The target is the cell division protein FtsQ from Acidithiobacillaceae.

Target sequence: MVSVMRDYRHGQQPQHPAATLRKPPRPKAEAAPPKVRRAIPWRLYGRVLFGGIGISALAWGGWMGWNWVREPQVMPISTLTISGISARIPLPEVNAALRPYVGQGFLWIHPDQVRRAIDALPWVADAEVRRVWPDRLQIRIKSYTPVARWLSGAGQMVDGQGQVFSVPPRQVPAGLPNLEGPADSGSELIAQLATFNGIVAPLGVKVTSLQEDRRGGWRCILSNQVRLLLGSENILPALKRWVAIAPQVKEYLVPGATMDLRYTNGFAVAMPAAATVSSQ

Starting binder: EELEKKYIEELKKLLKKDKYFRLKPNKGDDFSPEDEENAIFIFFLYFGGKPFFMEVPRKDIEIDDDDDDDDDIIKVRFKNVDGIKIHLFSDLEQ

The two are predicted to dock like this:
Amino acid sequence: MVSVMRDYRHGQQPQHPAATLRKPPRPKAEAAPPKVRRAIPWRLYGRVLFGGIGISALAWGGWMGWNWVREPQVMPISTLTISGISARIPLPEVNAALRPYVGQGFLWIHPDQVRRAIDALPWVADAEVRRVWPDRLQIRIKSYTPVARWLSGAGQMVDGQGQVFSVPPRQVPAGLPNLEGPADSGSELIAQLATFNGIVAPLGVKVTSLQEDRRGGWRCILSNQVRLLLGSENILPALKRWVAIAPQVKEYLVPGATMDLRYTNGFAVAMPAAATVSSQ
Amino acid sequence: EELEKKYIEELKKLLKKDKYFRLKPNKGDDFSPEDEENAIFIFFLYFGGKPFFMEVPRKDIEIDDDDDDDDDIIKVRFKNVDGIKIHLFSDLEQ
């Protein structure tokens, strides 16, 4: 580790130490003064020479240390510790993603590049990559836990934290509710989904689709295929009131019916087209 | 039961006297124009200190266009009041 974090900034600064450099007058400025100026002590030449040797030695040592550190065979990675392998994140795929990097040696491997390669795998929510002295690479992988589908694109889902992620469409789990809303609203929709499910639970139903529009208006579809229009104001009181009345208006709770709850003192029922025709 | 019917008859008499009901829509209208005429409205109201709801088909509702109180409030009147189904609201808090 010490050889990896070599400090080449060298605090050797300036310069001159206890030997007080009395600035040399310029004996050469005048052609022939055989004066005291020519009596420059050999100690000045010695300090210049040894200073030059010292600087050269530091430069040579820094250059040699830099070349030694850059040698990939000096510290090979002998141990990979990988946690978070699962059926959705199989070891062969992780090993395939790591293959370009493990030959680089301990000192030259870039944990950021390894992390990005693993993060590109489907189902990987987060990857931590650490170098552990002297020859170990530690990799921790967290998988996504989907809570709902995100309808902006095929294979998009959202986790319990509201983070949207993509997987191959064939790997999308069955039975997830659908969420749709503005791009940065995933956590809001997850929280609202949980709230609405809690409120409608006494009816033995749950939300199968929840949508927020750009104006903050809400709508959802329940597991009995009833559609609710909730709007943007007084949402929870209106939903609770509808749930309280629903057992007394069961004849309207048919698949395809729409309940407009965007009123403070009532709601409107629109029956599906087939039921509308037969009530005529 | 007999008391409930009495309140319902009193309520129907009150509705026939040109009394209007206020609706406060939040925003927008997501109903199709074709479906609006076939919609059924469930109104919540209190009468005699008791909660009722009534089922009124859209065709029995007249919208008062001259409301100057607020654009957010819709005033309606009911026609065919004798045909309106009115129920005592059962509170199912549990």

The site lies near the target's C-terminus, where an exposed strand edge, Gly266 to Val269, runs between a loop carrying Arg262 and Tyr263 and a helical face carrying Ile245 and Tyr252. Residues numbered above 200 are the target's; all others are the binder's. Nothing here rests on binding measurements: every structure and outcome is predicted.

The starting binder, our initial running best, pairs Ile40, Ile42 and Phe44 with the target's strand through backbone hydrogen bonds. Residues 22 to 26 follow the target loop, while Phe53 and Phe89 rest against the helical face.

The first design combines p.Pro25Ile and p.Leu92Lys. Pro25 packs against Tyr263, and Leu92 only grazes Ala244 and Pro247. Predicted affinity is essentially unchanged. Ile25 keeps the Tyr263 contact, suggesting that another nonpolar side chain can stand in for proline, while Lys92 finds no steady partner.

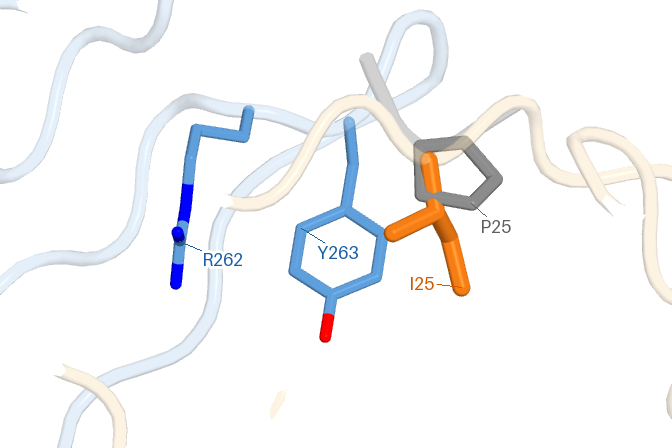
p.Pro25Ile near Arg262 and Tyr263, with the old side chain gray, the new one orange and target residues blue. Only one of the repeated predictions is pictured each time, with dashes for its possible hydrogen bonds; the description keeps to bonds found in a majority of the models.

Next come p.Ala39Met and p.Ile42Leu. Ala39 brushes Val269; Ile42 pairs with the backbone of Phe267 and lies against its side chain. The combination is predicted to be tolerated. Met39 reaches Ala268 and Ala270, and Leu42 adds Val249, but Lys24 and Asn26 lose hydrogen bonds to the target, so gains and losses may cancel.

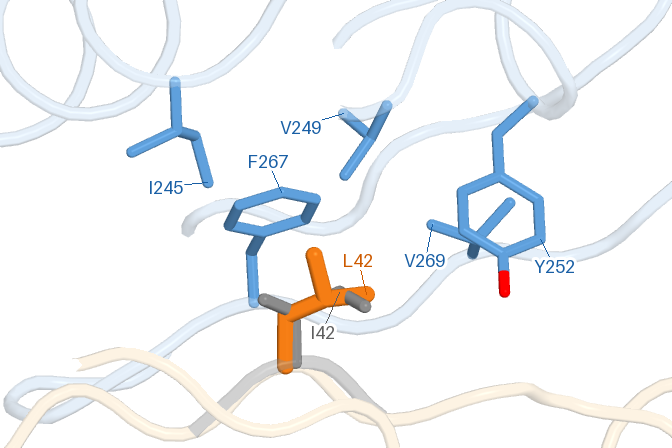
p.Ile42Leu among Ile245, Val249, Tyr252, Phe267 and Val269.

With p.Lys27Tyr and p.Leu88Met, the design replaces a lysine that skims Ser232 and a leucine whose backbone hydrogen-bonds to Gln248. It comes out level in the prediction. Tyr27 only brushes Arg262, and Met88 loses the hydrogen bond, perhaps offset by new target contacts from Phe31 and Leu92.

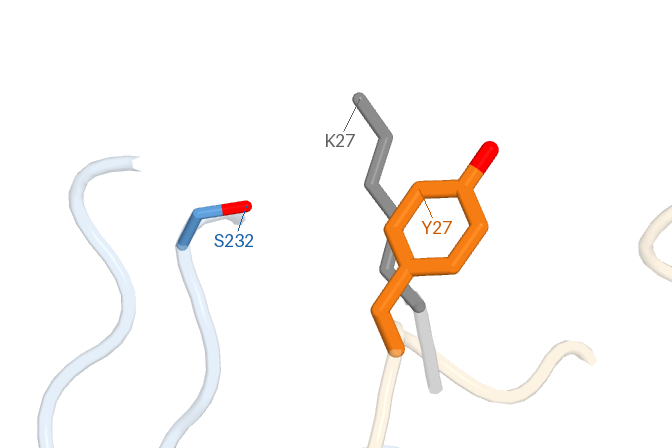
p.Lys27Tyr beside Ser232.

One loop now receives p.Lys24Gln, p.Asn26Arg, p.Lys27Asp and p.Gly28Tyr. Lys24 pairs with the Thr264 backbone, and Asn26 bonds to Glu233 and Arg262; Lys27 is marginal and Gly28 has no steady contact. Little change in affinity is expected. Gln24 adds hydrogen bonds to Thr264 and Asn265, and Arg26 reaches the backbones of Leu230 and Leu261. Exposed polar contacts compete with water, which may be why they bring so little.

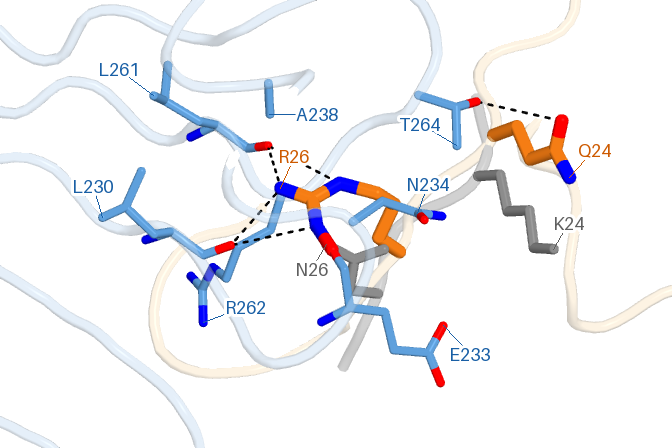
p.Asn26Arg and p.Lys24Gln with Leu230, Glu233, Leu261, Arg262 and Thr264.

Consider p.Pro33Ile with p.Phe44Tyr. Pro33 is off the interface, whereas Phe44 nestles among Arg241, Ile245 and Asn265 to Phe267. Predicted affinity is higher, and this design becomes the running best. Tyr44 keeps the same partners and Ile33 has none, but Asp29 now hydrogen-bonds to Ser232 and Asp30 forms a salt bridge with Arg215. Tyrosine may suit this partly polar pocket, or removing proline may let the loop resettle; the two effects cannot be separated.

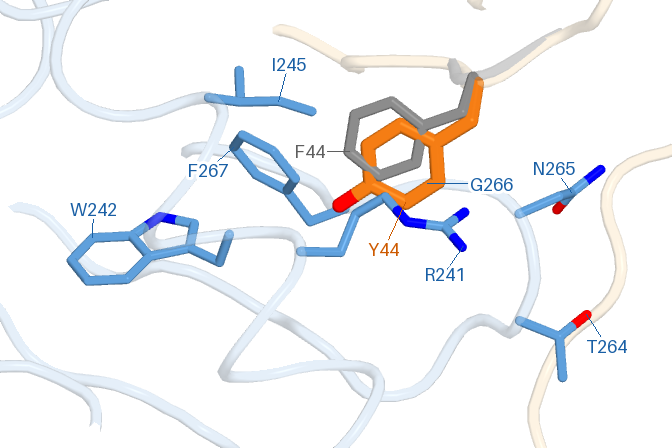
p.Phe44Tyr among Arg241, Trp242, Ile245, Asn265 and Phe267.

The single replacement p.Asp91Gly removes a side chain with no steady target contact. It is predicted to be neutral. Gly91 also has no partner, so there is probably little to lose in this setting.

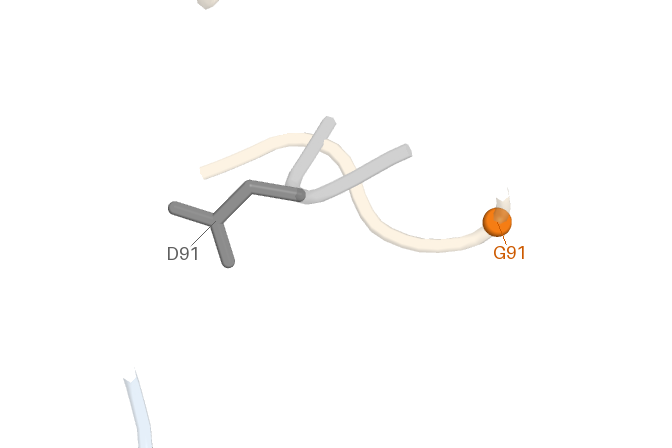
p.Asp91Gly, with the old binder overlaid on the new pose and no target residue near enough to draw.

Another design pairs p.Lys27His with p.Lys85Asn, at lysines that lightly touch Glu233 and Glu251, respectively. Predicted affinity stays about the same. His27 remains peripheral and Asn85 makes no steady contact. The Asp29 hydrogen bonds and Asp30 salt bridge disappear, hinting that they contribute little.

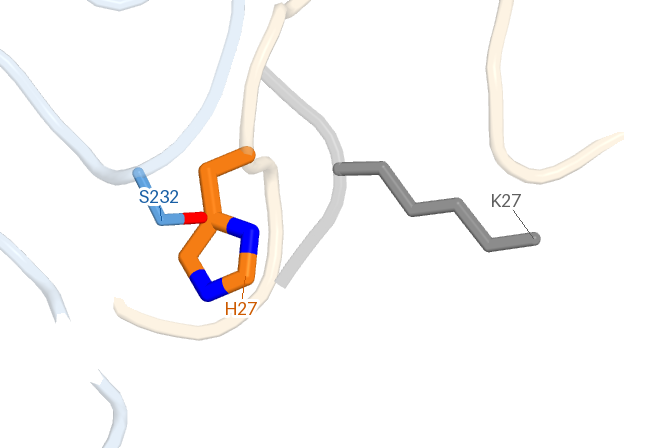
p.Lys27His near Ser232, with the old binder overlaid on the new pose.

In p.Leu23Met with p.Phe89Met, methionines replace the leucine against Tyr263 and the phenylalanine against Arg241 and Ile245. The design is an equally good predicted binder. Met23 retains Tyr263, and Met89 retains Ile245 but not Arg241. Flexible nonpolar side chains apparently suffice at both positions.

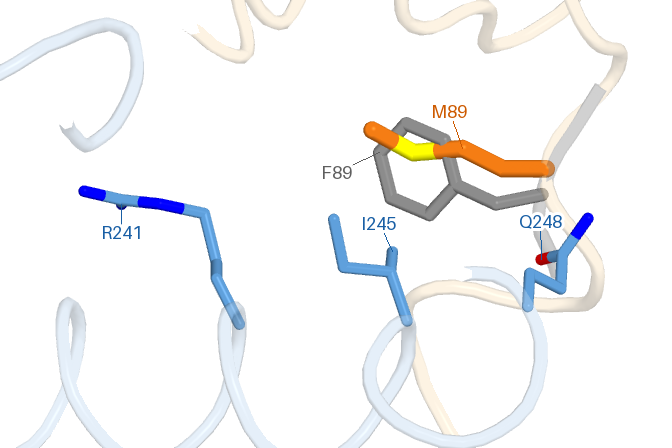
p.Phe89Met beside Arg241, Ile245 and Gln248.

The replacement p.Asp29Val concerns the aspartate that hydrogen-bonds to Ser232 and leans on Arg262. The prediction hardly moves. Val29 keeps only the Arg262 packing, and Asp30 again loses Arg215, strengthening the inference that these polar links are dispensable.

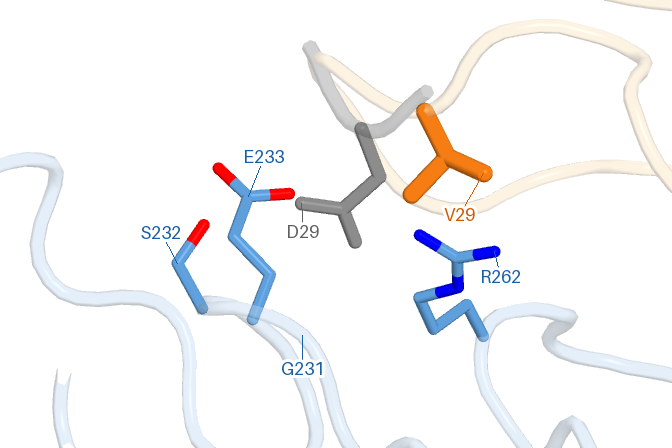
p.Asp29Val near Gly231, Ser232, Glu233 and Arg262.

Now p.Lys24Gln is combined with p.Ile42Ala. Lys24 uses its backbone to bond to Thr264 and Asn265, and Ile42 sits against Phe267. Predicted affinity is far lower. Gln24 loses Asn265 and Asp30 loses its salt bridge, while Ala42 still pairs with and touches Phe267. Since Gln24 was tolerated in an earlier combination, the likelier cause is that alanine underfills the hydrophobic space at position 42, though neither replacement is tested alone.

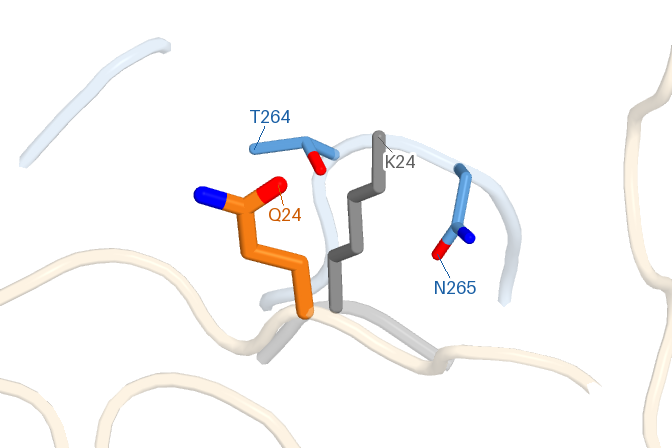
p.Lys24Gln beside Thr264 and Asn265.

The same Ile42 is revisited in p.Leu23Met with p.Ile42Val, which also alters the residue against Tyr263. This design is predicted to be tolerated. Both positions keep their partners, although Lys24 loses its bond to Asn265. Valine, like leucine, seems to supply the nonpolar bulk that alanine lacks.

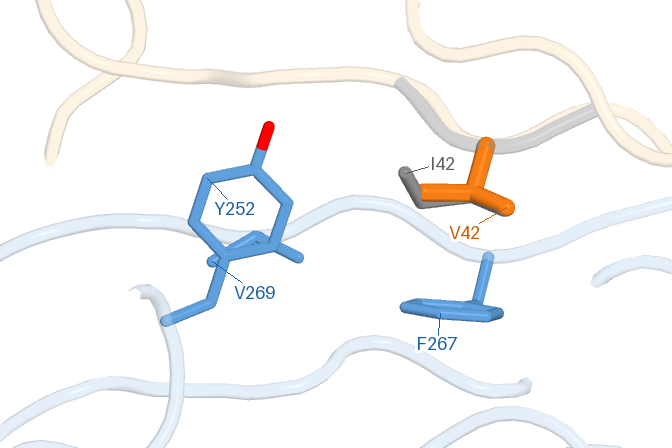
p.Ile42Val with Tyr252, Phe267 and Val269.

A charge reversal, p.Arg22Asp, affects a residue whose only target contact is a backbone hydrogen bond to Asn265. It is expected to enhance affinity and joins the running best. Asp22 keeps that bond, and distant Glu93 gains a salt bridge with Lys240. Local contacts do not explain the improvement; a more negative binder may better complement the site's basic residues.

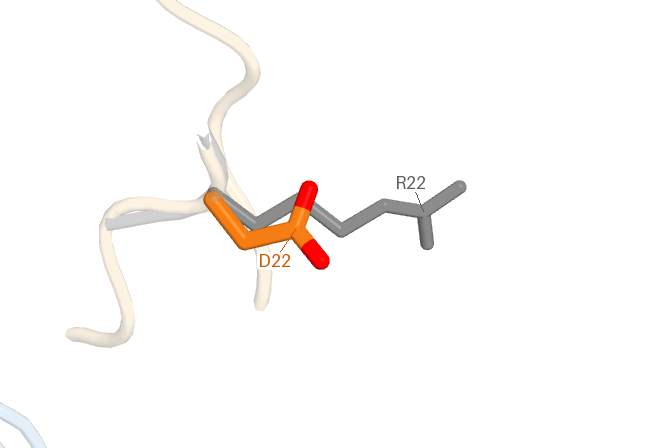
p.Arg22Asp, with no target residue near enough to draw.

The next design carries p.Leu23Met, p.Lys85Arg, p.Leu92Tyr and p.Glu93Asp. Leu23 lies against Tyr263, Lys85 and Leu92 have no steady partners, and Glu93 contacts Pro237 and Lys240. It comes out ahead in the prediction, and all four replacements are carried forward. Met23 keeps Tyr263, Arg85 forms a salt bridge with Glu251, and Asp93 lets go of the target. Tyr92 covers Pro237, Lys240 and Arg241, whose ring and long side chains suit an aromatic neighbor. Arg85 and Tyr92 are plausible contributors, but neither is isolated.

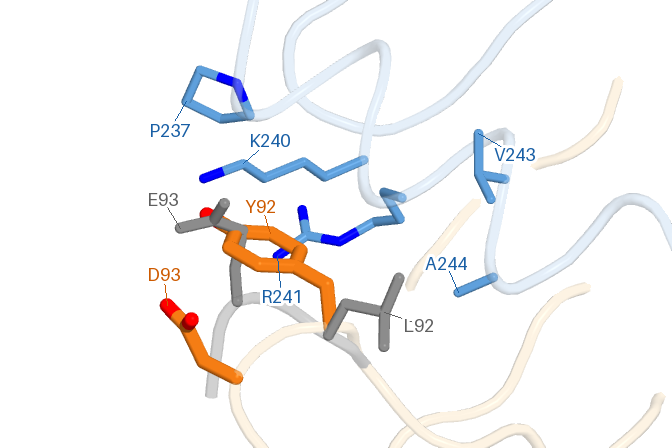
p.Leu92Tyr and p.Glu93Asp along Pro237, Lys240, Arg241 and Ala244.

Both p.Lys19Pro and p.Leu45Val change residues without steady target contacts. Affinity is expected to stay much as it is. The new side chains also stay off the interface, which probably explains the lack of effect.

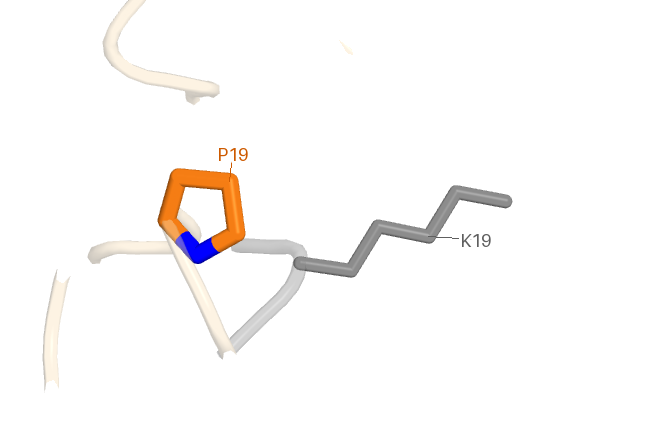
p.Lys19Pro, with the old binder overlaid on the new pose and no target residue near enough to draw.

Take p.Phe31Tyr with p.Gly48Lys. Phe31 just brushes Arg262, and Gly48 lies in a loop off the interface. The design is a poorer predicted binder. Tyr31 gains Leu229 packing and a backbone hydrogen bond to Arg262, but Leu88 loses Gln248, and both Phe89 and Asp91 lose Arg241. Lys48 has no partner; replacing a glycine may strain its loop and disturb the fit to the helical face.

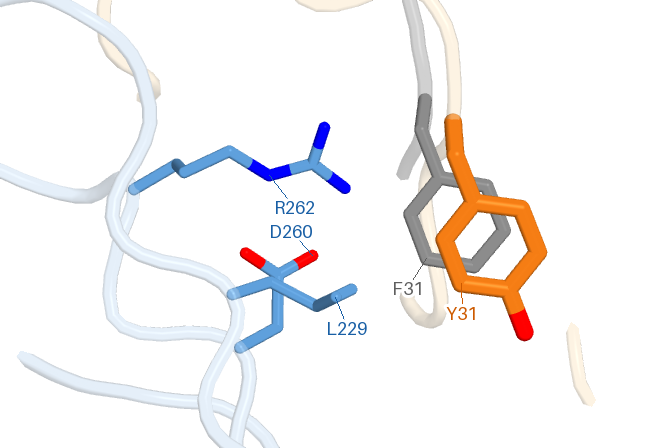
p.Phe31Tyr near Leu229, Asp260 and Arg262.

In p.Asn26Gly with p.Ser32Asn, the old asparagine bonds to the Glu233 and Arg262 backbones and packs against Arg262 and Tyr263, while the serine has no steady contact. Together they are predicted to be damaging. Gly26 keeps only the Arg262 backbone pairing, Asn32 finds no partner, and Tyr92 loses Arg241. Because arginine was tolerated at position 26, lost packing and added flexibility are plausible causes, though Asn32 may contribute.

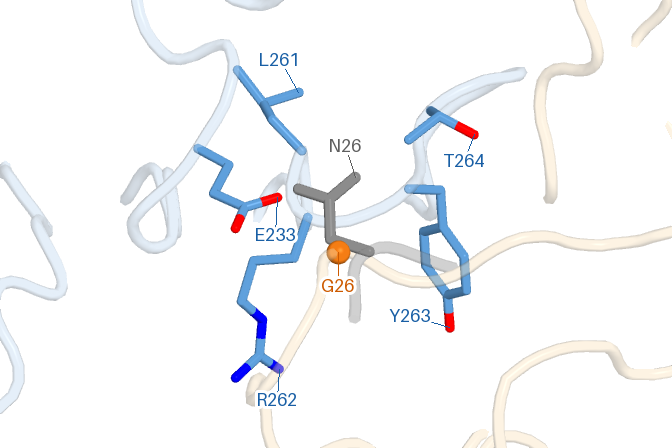
p.Asn26Gly with Glu233, Leu261, Arg262, Tyr263 and Thr264.

The overall best therefore carries p.Arg22Asp, p.Leu23Met, p.Pro33Ile, p.Phe44Tyr, p.Lys85Arg, p.Leu92Tyr and p.Glu93Asp. Its predicted affinity is far higher than that of the start, and its interface is modelled with confidence.

Final binder: EELEKKYIEELKKLLKKDKYFDMKPNKGDDFSIEDEENAIFIFYLYFGGKPFFMEVPRKDIEIDDDDDDDDDIIKVRFKNVDGIRIHLFSDYDQ

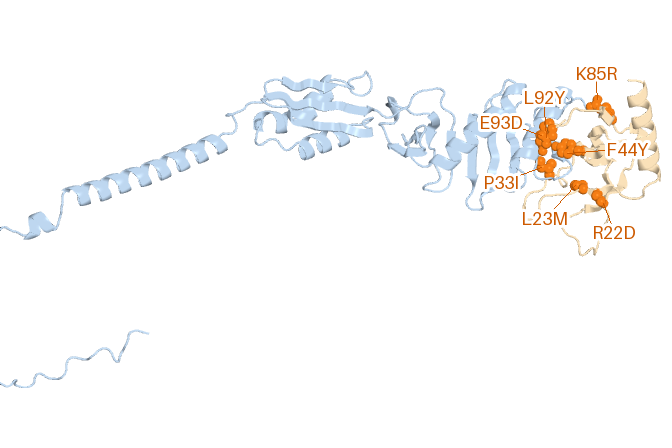
The final complex, with the target pale blue, the binder pale orange and side chains that differ from the start as orange spheres.

For this target, the predictions favor a binder strand that pairs with the target's edge through positions 40, 42 and 44, with isoleucine, leucine or valine at 42 and an aromatic ring at 44. Nonpolar side chains at 23, 25 and 41 cover Tyr263, and those at 53 and 89 cover Ile245. Asparagine or arginine at 26 holds the target loop. Aspartate is preferred to arginine at 22, while Arg85 facing Glu251 and Tyr92 over Pro237, Lys240 and Arg241 are favored as part of a group. Extra polar contacts from residues 24 to 30 offer little predicted benefit. The changes to avoid, each seen only as a pair, are Ala42 with Gln24 above all, then Gly26 with Asn32 and Lys48 with Tyr31.